# Side-chain swaps in a minibinder against a DUF1214 protein

How do you cover a surface that mixes aromatic rings, charged side chains and a strand with backbone groups free to pair? Each polar group that a binder buries needs a replacement for the water it loses. That is the problem at this site on a DUF1214 domain-containing protein from Flavobacteriaceae.

Target sequence: MTQAPKGAGSQYITATKDSEGQWLNGSNTYMMEIPPNVPETNFWSVILYDAKYHSMVLNEQYKWGVNSNIEGIQQEKDGSIKPYFSPEKPNGVADKNWIQTNHKQAYFVWFRVYGPKESWYDNSWVLPNIEKK

Starting minibinder, 88 residues: GPDEVVELLAPVSEELVAEYRELQAHPEKYNDDNPVVQKIMGAATEAMIEAGLLDSDGKNPKESNYQIIMSIIPEQGLIRVRLRRQKQ

Predicted complex (target, then binder):
């Protein structure tokens, strides 16, 4: 089994469905839990990708995701970060944690780790399934 | 043998490989809206559609207990896509 050299470049996870096995739809509200200590040496990012047009989502925010370089992104007590994907910002969600989707928009999510560390490769750090809210 | 991991290897153009190598040499330019990153995601999306891992509307026909993991192997001119079983 061949894999990319460890620590080089980026590794990507593609998420197309929620934890119940349903395709992601822009009309719904979803939450992605990003556990603390993401194994990156440069940054991580979450990118919403329009499945129909094969491009980053276009919305009124001009914002297709969140990443580790965003100052002031809201963290949970345990250091995890919970981006939300929805057509309207949910109550209690920080502006920086919200990515606007379009109603009926088919999309999927790229989670990108640049310069991945050992816990990426040995699966001691894992990205949970996206949850529908 | 048992196929617990599905692996797809798809060629990428020599031009995209060269652009990716240039980006790697200049990590300060590596960000989400970089055109090379967008080209990689597009090429990977097309490869996954061609292989039946996604349909043209981005719907995955496989069970949701797999994660799709993608990386670039510039030394081989390939995108590598794997399915990793995810326990609940």
């Amino acid at each position: 089994m061949t894999q990319a050299p460890k620590g080089a470049g980026s590794q990507y996870i593609t998420a197309t469905k929620d934890s119940e096995g349903q395709w992601l739809n822009g009309s719904n509200t979803y939450m992605m839990e990003i556990p603390p200590n993401v194994p990156e040496t440069n940054f991580w990012s979450v990118i919403l990708y329009d499945a129909k047009y094969h491009s980053m989502v276009l919305n009124e925010q001009y914002k297709w995701g969140v990443n580790s370089n965003i100052e002031g992104i809201q963290q949970e007590k345990d250091g995890s970060i919970k981006p939300y994907f929805s057509p309207e910002k949910p109550n209690g969600v920080a502006d920086k944690n919200w990515i606007q989707t379009n109603h009926k928009q088919a999309y999927f999510v790229w989670f990108r780790v640049y310069g991945p560390k050992e816990s990426w490769y040995d699966n001691s750090w894992v990205l949970p399934n996206i949850e529908k809210k | 043998g048992p196929d617990e991991v599905v692996e797809l290897l798809a060629p990428v153009s020599e031009e995209l490989v060269a652009e990716y190598r240039e980006l790697q040499a200049h990590p300060e330019k590596y960000n989400d809206d970089n055109p090379v990153v967008q080209k990689i995601m597009g090429a990977a999306t097309e490869a996954m559609i061609e292989a039946g891992l996604l349909d043209s509307d981005g719907k995955n026909p496989k069970e949701s207990n797999y994660q799709i993991i993608m990386s670039i192997i510039p030394e081989q001119g390939l995108i590598r896509v794997r399915l990793r079983r995810q326990k609940q």

At the start, the binder's second strand pairs with target Y12 and T14, its second helix lies across target Y49, H54, F108 and W110, and its loops reach target K17, W23 and R112. Every structure and effect here comes from computer prediction of the interface, not from measurement.

## S71→G

The predicted call on S71→G is reduced binding. This second-strand serine only grazes target A4, S10 and Q11, and glycine still brushes the last two. Elsewhere, the binder loses a hydrogen bond to target Y49 and packing against F108. Glycine's flexibility may loosen the strand, and the swap is dropped.

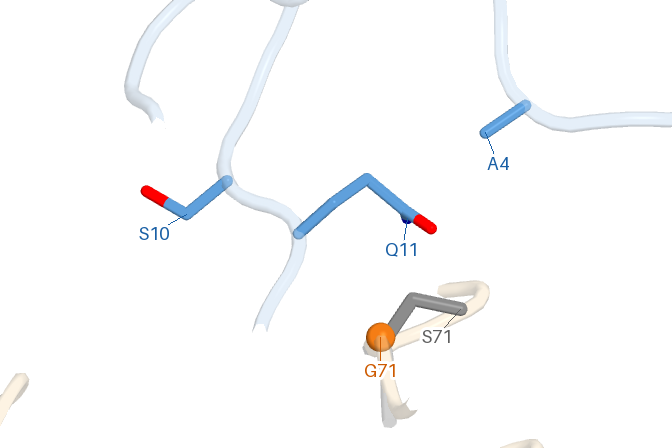
S71→G beside target A4, S10 and Q11, with the old side chain gray, the new residue orange and the target blue. Dashes in these pictures mark polar contacts in a single prediction; the discussion ignores those that don't recur across predictions.

## M70→Y

For M70→Y, the computed binding outlook is strongly negative. Methionine, in the second strand, pairs its backbone with target Y12 and rests against Y12 and W110. The tyrosine candidate yields no reliable bound arrangement, so contacts cannot explain the loss. Methionine stays.

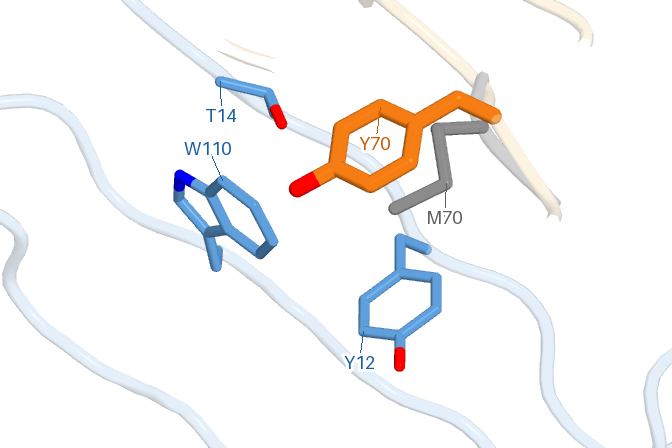
M70→Y with target Y12, T14 and W110.

## M70→V

With M70→V, modelled target engagement is comparable to the starting design's. Valine, well suited to strands, preserves the backbone pairing and the contact with target W110, but gives up packing against Y12. That appears affordable, though the swap is not kept.

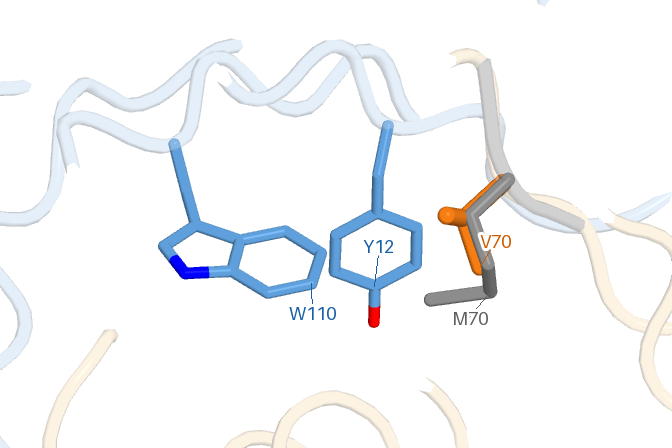
M70→V with target Y12 and W110.

## K59→R

The K59→R candidate is predicted to bind better. Both side chains reach from a binder loop to target W23, but arginine's flat, charged end may suit the indole ring better. Nearby, binder P61 and S64 gain backbone hydrogen bonds to target K17, although two bonds to target L127 disappear. This becomes the best design so far.

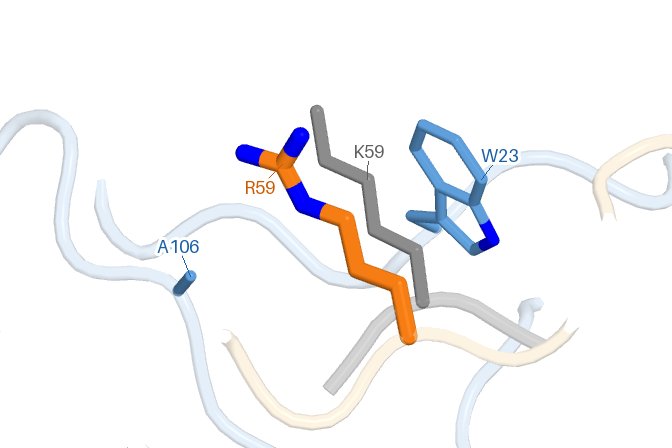
K59→R with target W23 and A106.

## L9→G and D32→A

Taking L9→G with D32→A, the predicted call is sharply reduced binding. Binder loop residue D32 hydrogen-bonds to target S45 and forms a salt bridge with R112, whereas alanine offers only nonpolar contact with I47 and W64. Binder position 9 has no steady target contact either way, but glycine could destabilize the first strand. Either swap may be responsible, and both are dropped.

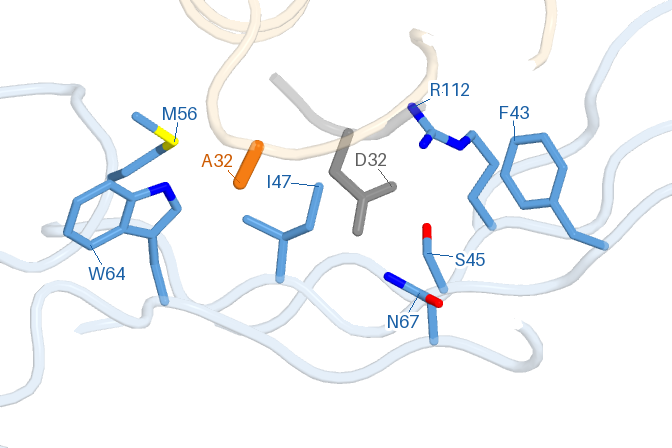
D32→A among target residues including S45, I47, W64 and R112.

## N31→Q and M70→W

The computed binding outlook for N31→Q with M70→W is positive. Tryptophan retains methionine's contacts with target Y12 and W110 and adds a hydrogen bond to T14. Binder loop position 31 only skims the target before and after, while binder Q24 picks up target S10 and Y114. Tryptophan looks the likelier contributor, but no candidate isolates it. Both swaps carry forward.

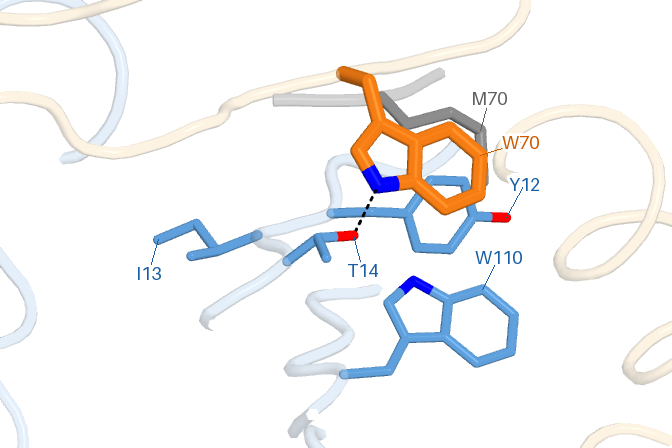
M70→W with target Y12, I13, T14 and W110.

## P27→N and R82→H

Together, P27→N and R82→H leave predicted engagement level with the best design so far. The loop proline's contact with target N42 vanishes, as does the third-strand arginine's faint touch on target Q11 and W120. These contacts seem dispensable, and neither swap is retained.

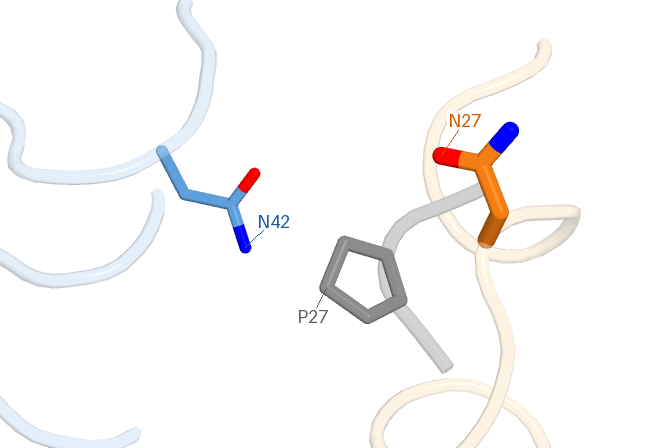
P27→N beside target N42.

## M41→Q and I73→D

The candidate with M41→Q and I73→D is expected to bind about equally well. In the second helix, glutamine lies against target Y49, F108 and W110 just as methionine does, suggesting that reach and shape matter here. On the second strand, aspartate loses only a glancing contact with target Q3. Neither swap is kept.

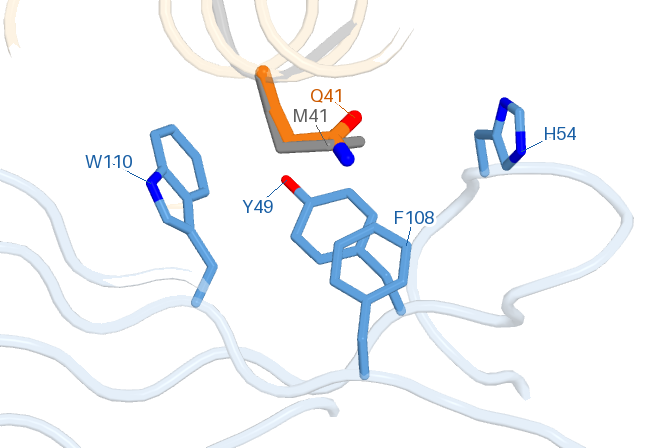
M41→Q with target Y49, H54, F108 and W110.

## I68→K

For I68→K, the predicted call is weaker binding. Lysine maintains the second strand's backbone pairing with target T14 but loses isoleucine's packing there, and some helix contacts with target F108 and W110 also go. A flexible, charged side chain probably covers this spot poorly. Isoleucine stays.

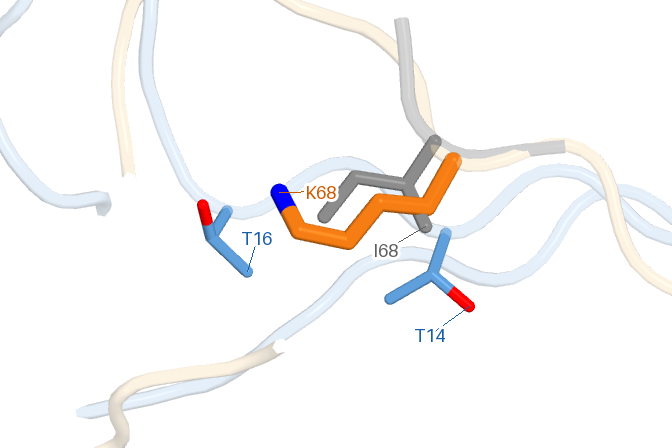
I68→K with target T14 and T16.

## N60→A

N60→A has a positive modelled binding outlook. In the best design so far, this loop asparagine sits only loosely against target T16, K17 and W23. With alanine, the backbone hydrogen-bonds to T16 and W23, so removing the side-chain amide may let the loop settle more closely. The swap carries forward.

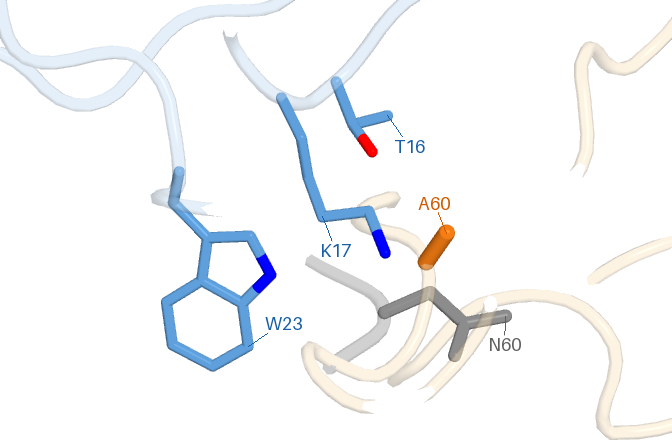
N60→A with target T16, K17 and W23.

## R59→I

R59→I lowers predicted engagement relative to the best design so far. Isoleucine keeps the loop's contacts with target T16, W23 and A51 and even adds F108, so lost packing is not the explanation. A plausible reading is that target W23 favors a cation, which both lysine and arginine supply. Arginine stays.

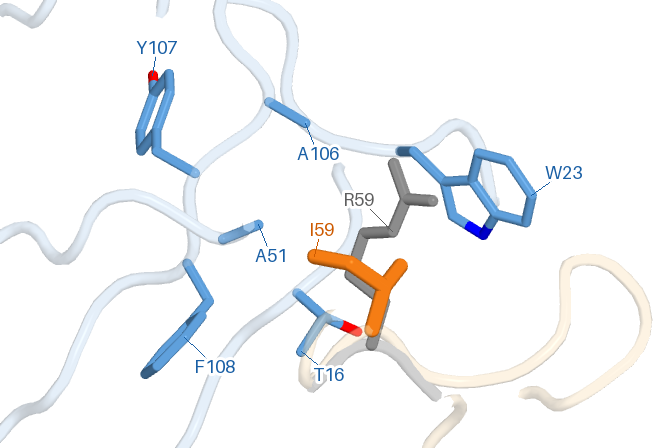
R59→I among target residues including T16, W23, A51 and F108.

## P27→W and T45→L

The candidate with P27→W and T45→L is predicted to bind about as well as the best design so far. The loop tryptophan adds target F43 to proline's contacts with N42 and Y114, while the helix leucine adds target F108 to H54. The extra hydrophobic contact brings no evident net benefit, and both swaps are left behind.

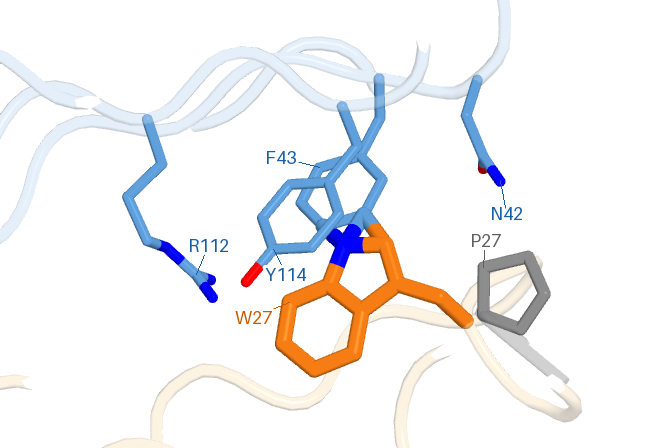
P27→W with target N42, F43, R112 and Y114.

## I68→F

The predicted call on I68→F is essentially unchanged binding. Phenylalanine preserves both pairing and packing with target T14 and extends to T16, while the nearby binder loop sheds some contacts. Set beside lysine, this suggests a preference for hydrophobic side chains, with latitude in shape. Isoleucine remains.

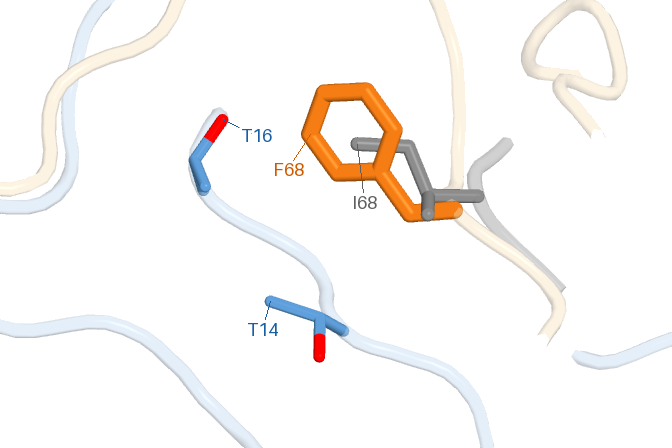
I68→F with target T14 and T16.

## A60→V

For A60→V, the computed binding outlook is neutral. Valine holds the loop's backbone bonds to target T16 and W23 and adds packing against T16 and K17, while binder S64 loses a bond to K17. This fits the idea that position 60 works mainly through its backbone. Alanine stays.

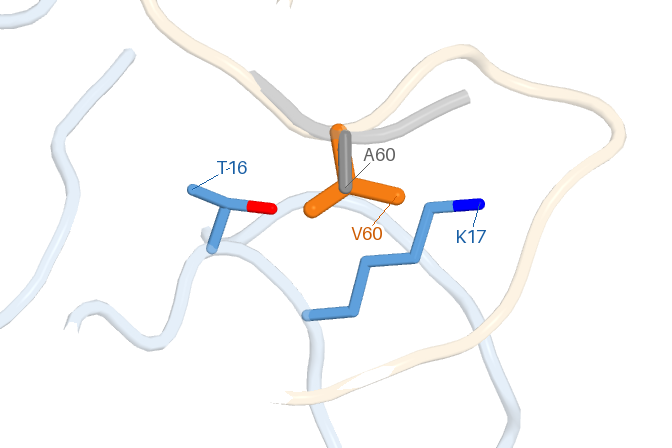
A60→V with target T16 and K17.

## E7→P

With E7→P, modelled engagement is comparable to the best design so far. Neither residue at this first-strand position makes lasting contact with the target. Proline often disrupts strands, but it appears tolerated here. The swap is not adopted.

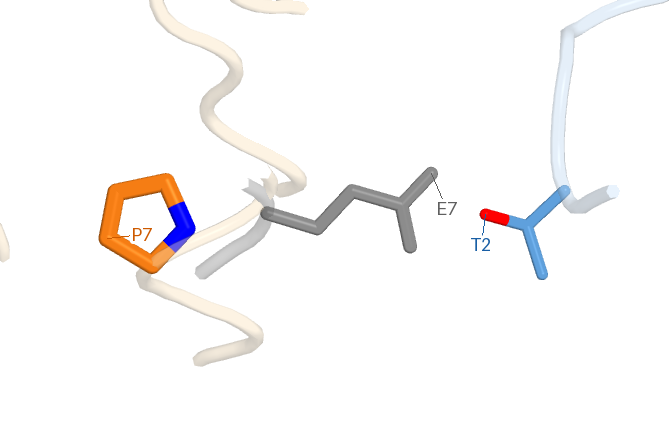
E7→P with target T2.

## S71→V

The S71→V candidate is predicted to bind far worse. In the best design so far, this second-strand serine hydrogen-bonds to target Q11. Valine trades that bond for packing against target A4 and Q11. Since glycine also loses, in a design where serine makes only light contact, the position may need both small size and some backbone restraint, with the hydroxyl a further asset. Serine stays.

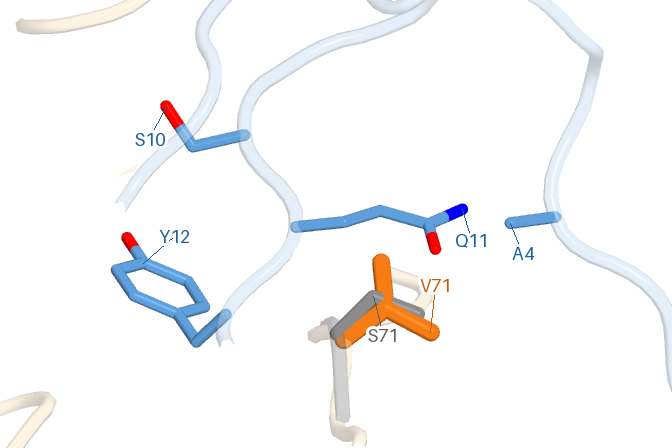
S71→V with target A4, S10, Q11 and Y12.

## T45→Y

On T45→Y, the predicted call is little change in binding. From the second helix, tyrosine keeps the contact with target H54, reaches F108 and hydrogen-bonds to the backbone of A51. Meanwhile, binder R59 loses target A51 and binder A60 loses its bond to target T16, which may cancel the gains. Threonine remains.

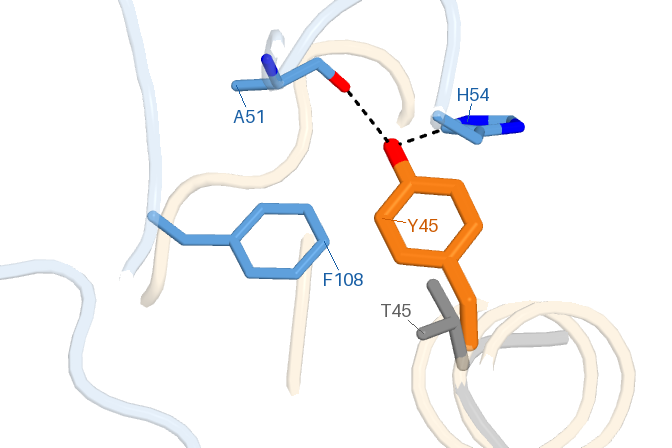
T45→Y with target A51, H54 and F108.

## Reading the swaps together

The overall best design carries N31→Q, K59→R, N60→A and M70→W. It is predicted to bind far better than the start, with a confidently modelled interface.

Final sequence: GPDEVVELLAPVSEELVAEYRELQAHPEKYQDDNPVVQKIMGAATEAMIEAGLLDSDGRAPKESNYQIIWSIIPEQGLIRVRLRRQKQ

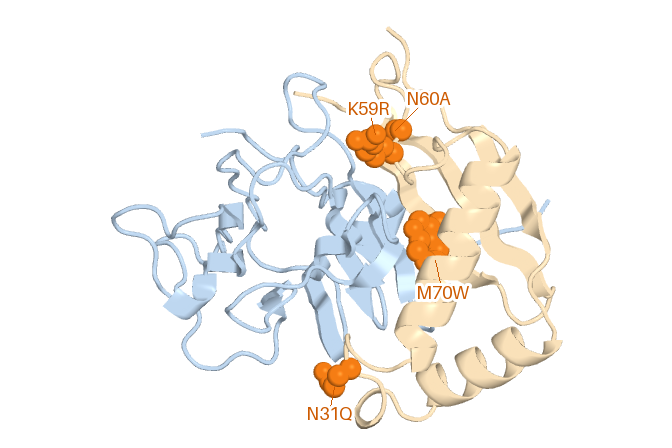
The whole final complex, with the target pale blue, the binder pale orange and the side chains that differ from the start as orange spheres.

The predictions favor a binder strand paired with target Y12 and T14, carrying a hydrophobic residue at 68 and serine at 71. Binder position 70 accepts methionine or valine against target W110, and tryptophan belongs to an improvement made together with N31→Q. In the preceding loop, they favor arginine at 59 against target W23, and alanine or valine at 60, whose backbone bonds to target T16 and W23.

Binder D32 is worth preserving opposite target S45 and R112, although its removal is only seen alongside L9→G. The helix over the target's aromatic patch looks more permissive, accepting methionine or glutamine at 41 and threonine, leucine or tyrosine at 45.

The predictions argue against glycine or valine at binder position 71, tyrosine at 70, lysine at 68 and isoleucine at 59. Overall, they favor keeping backbone bonds and polar partners in place over simply adding hydrophobic bulk.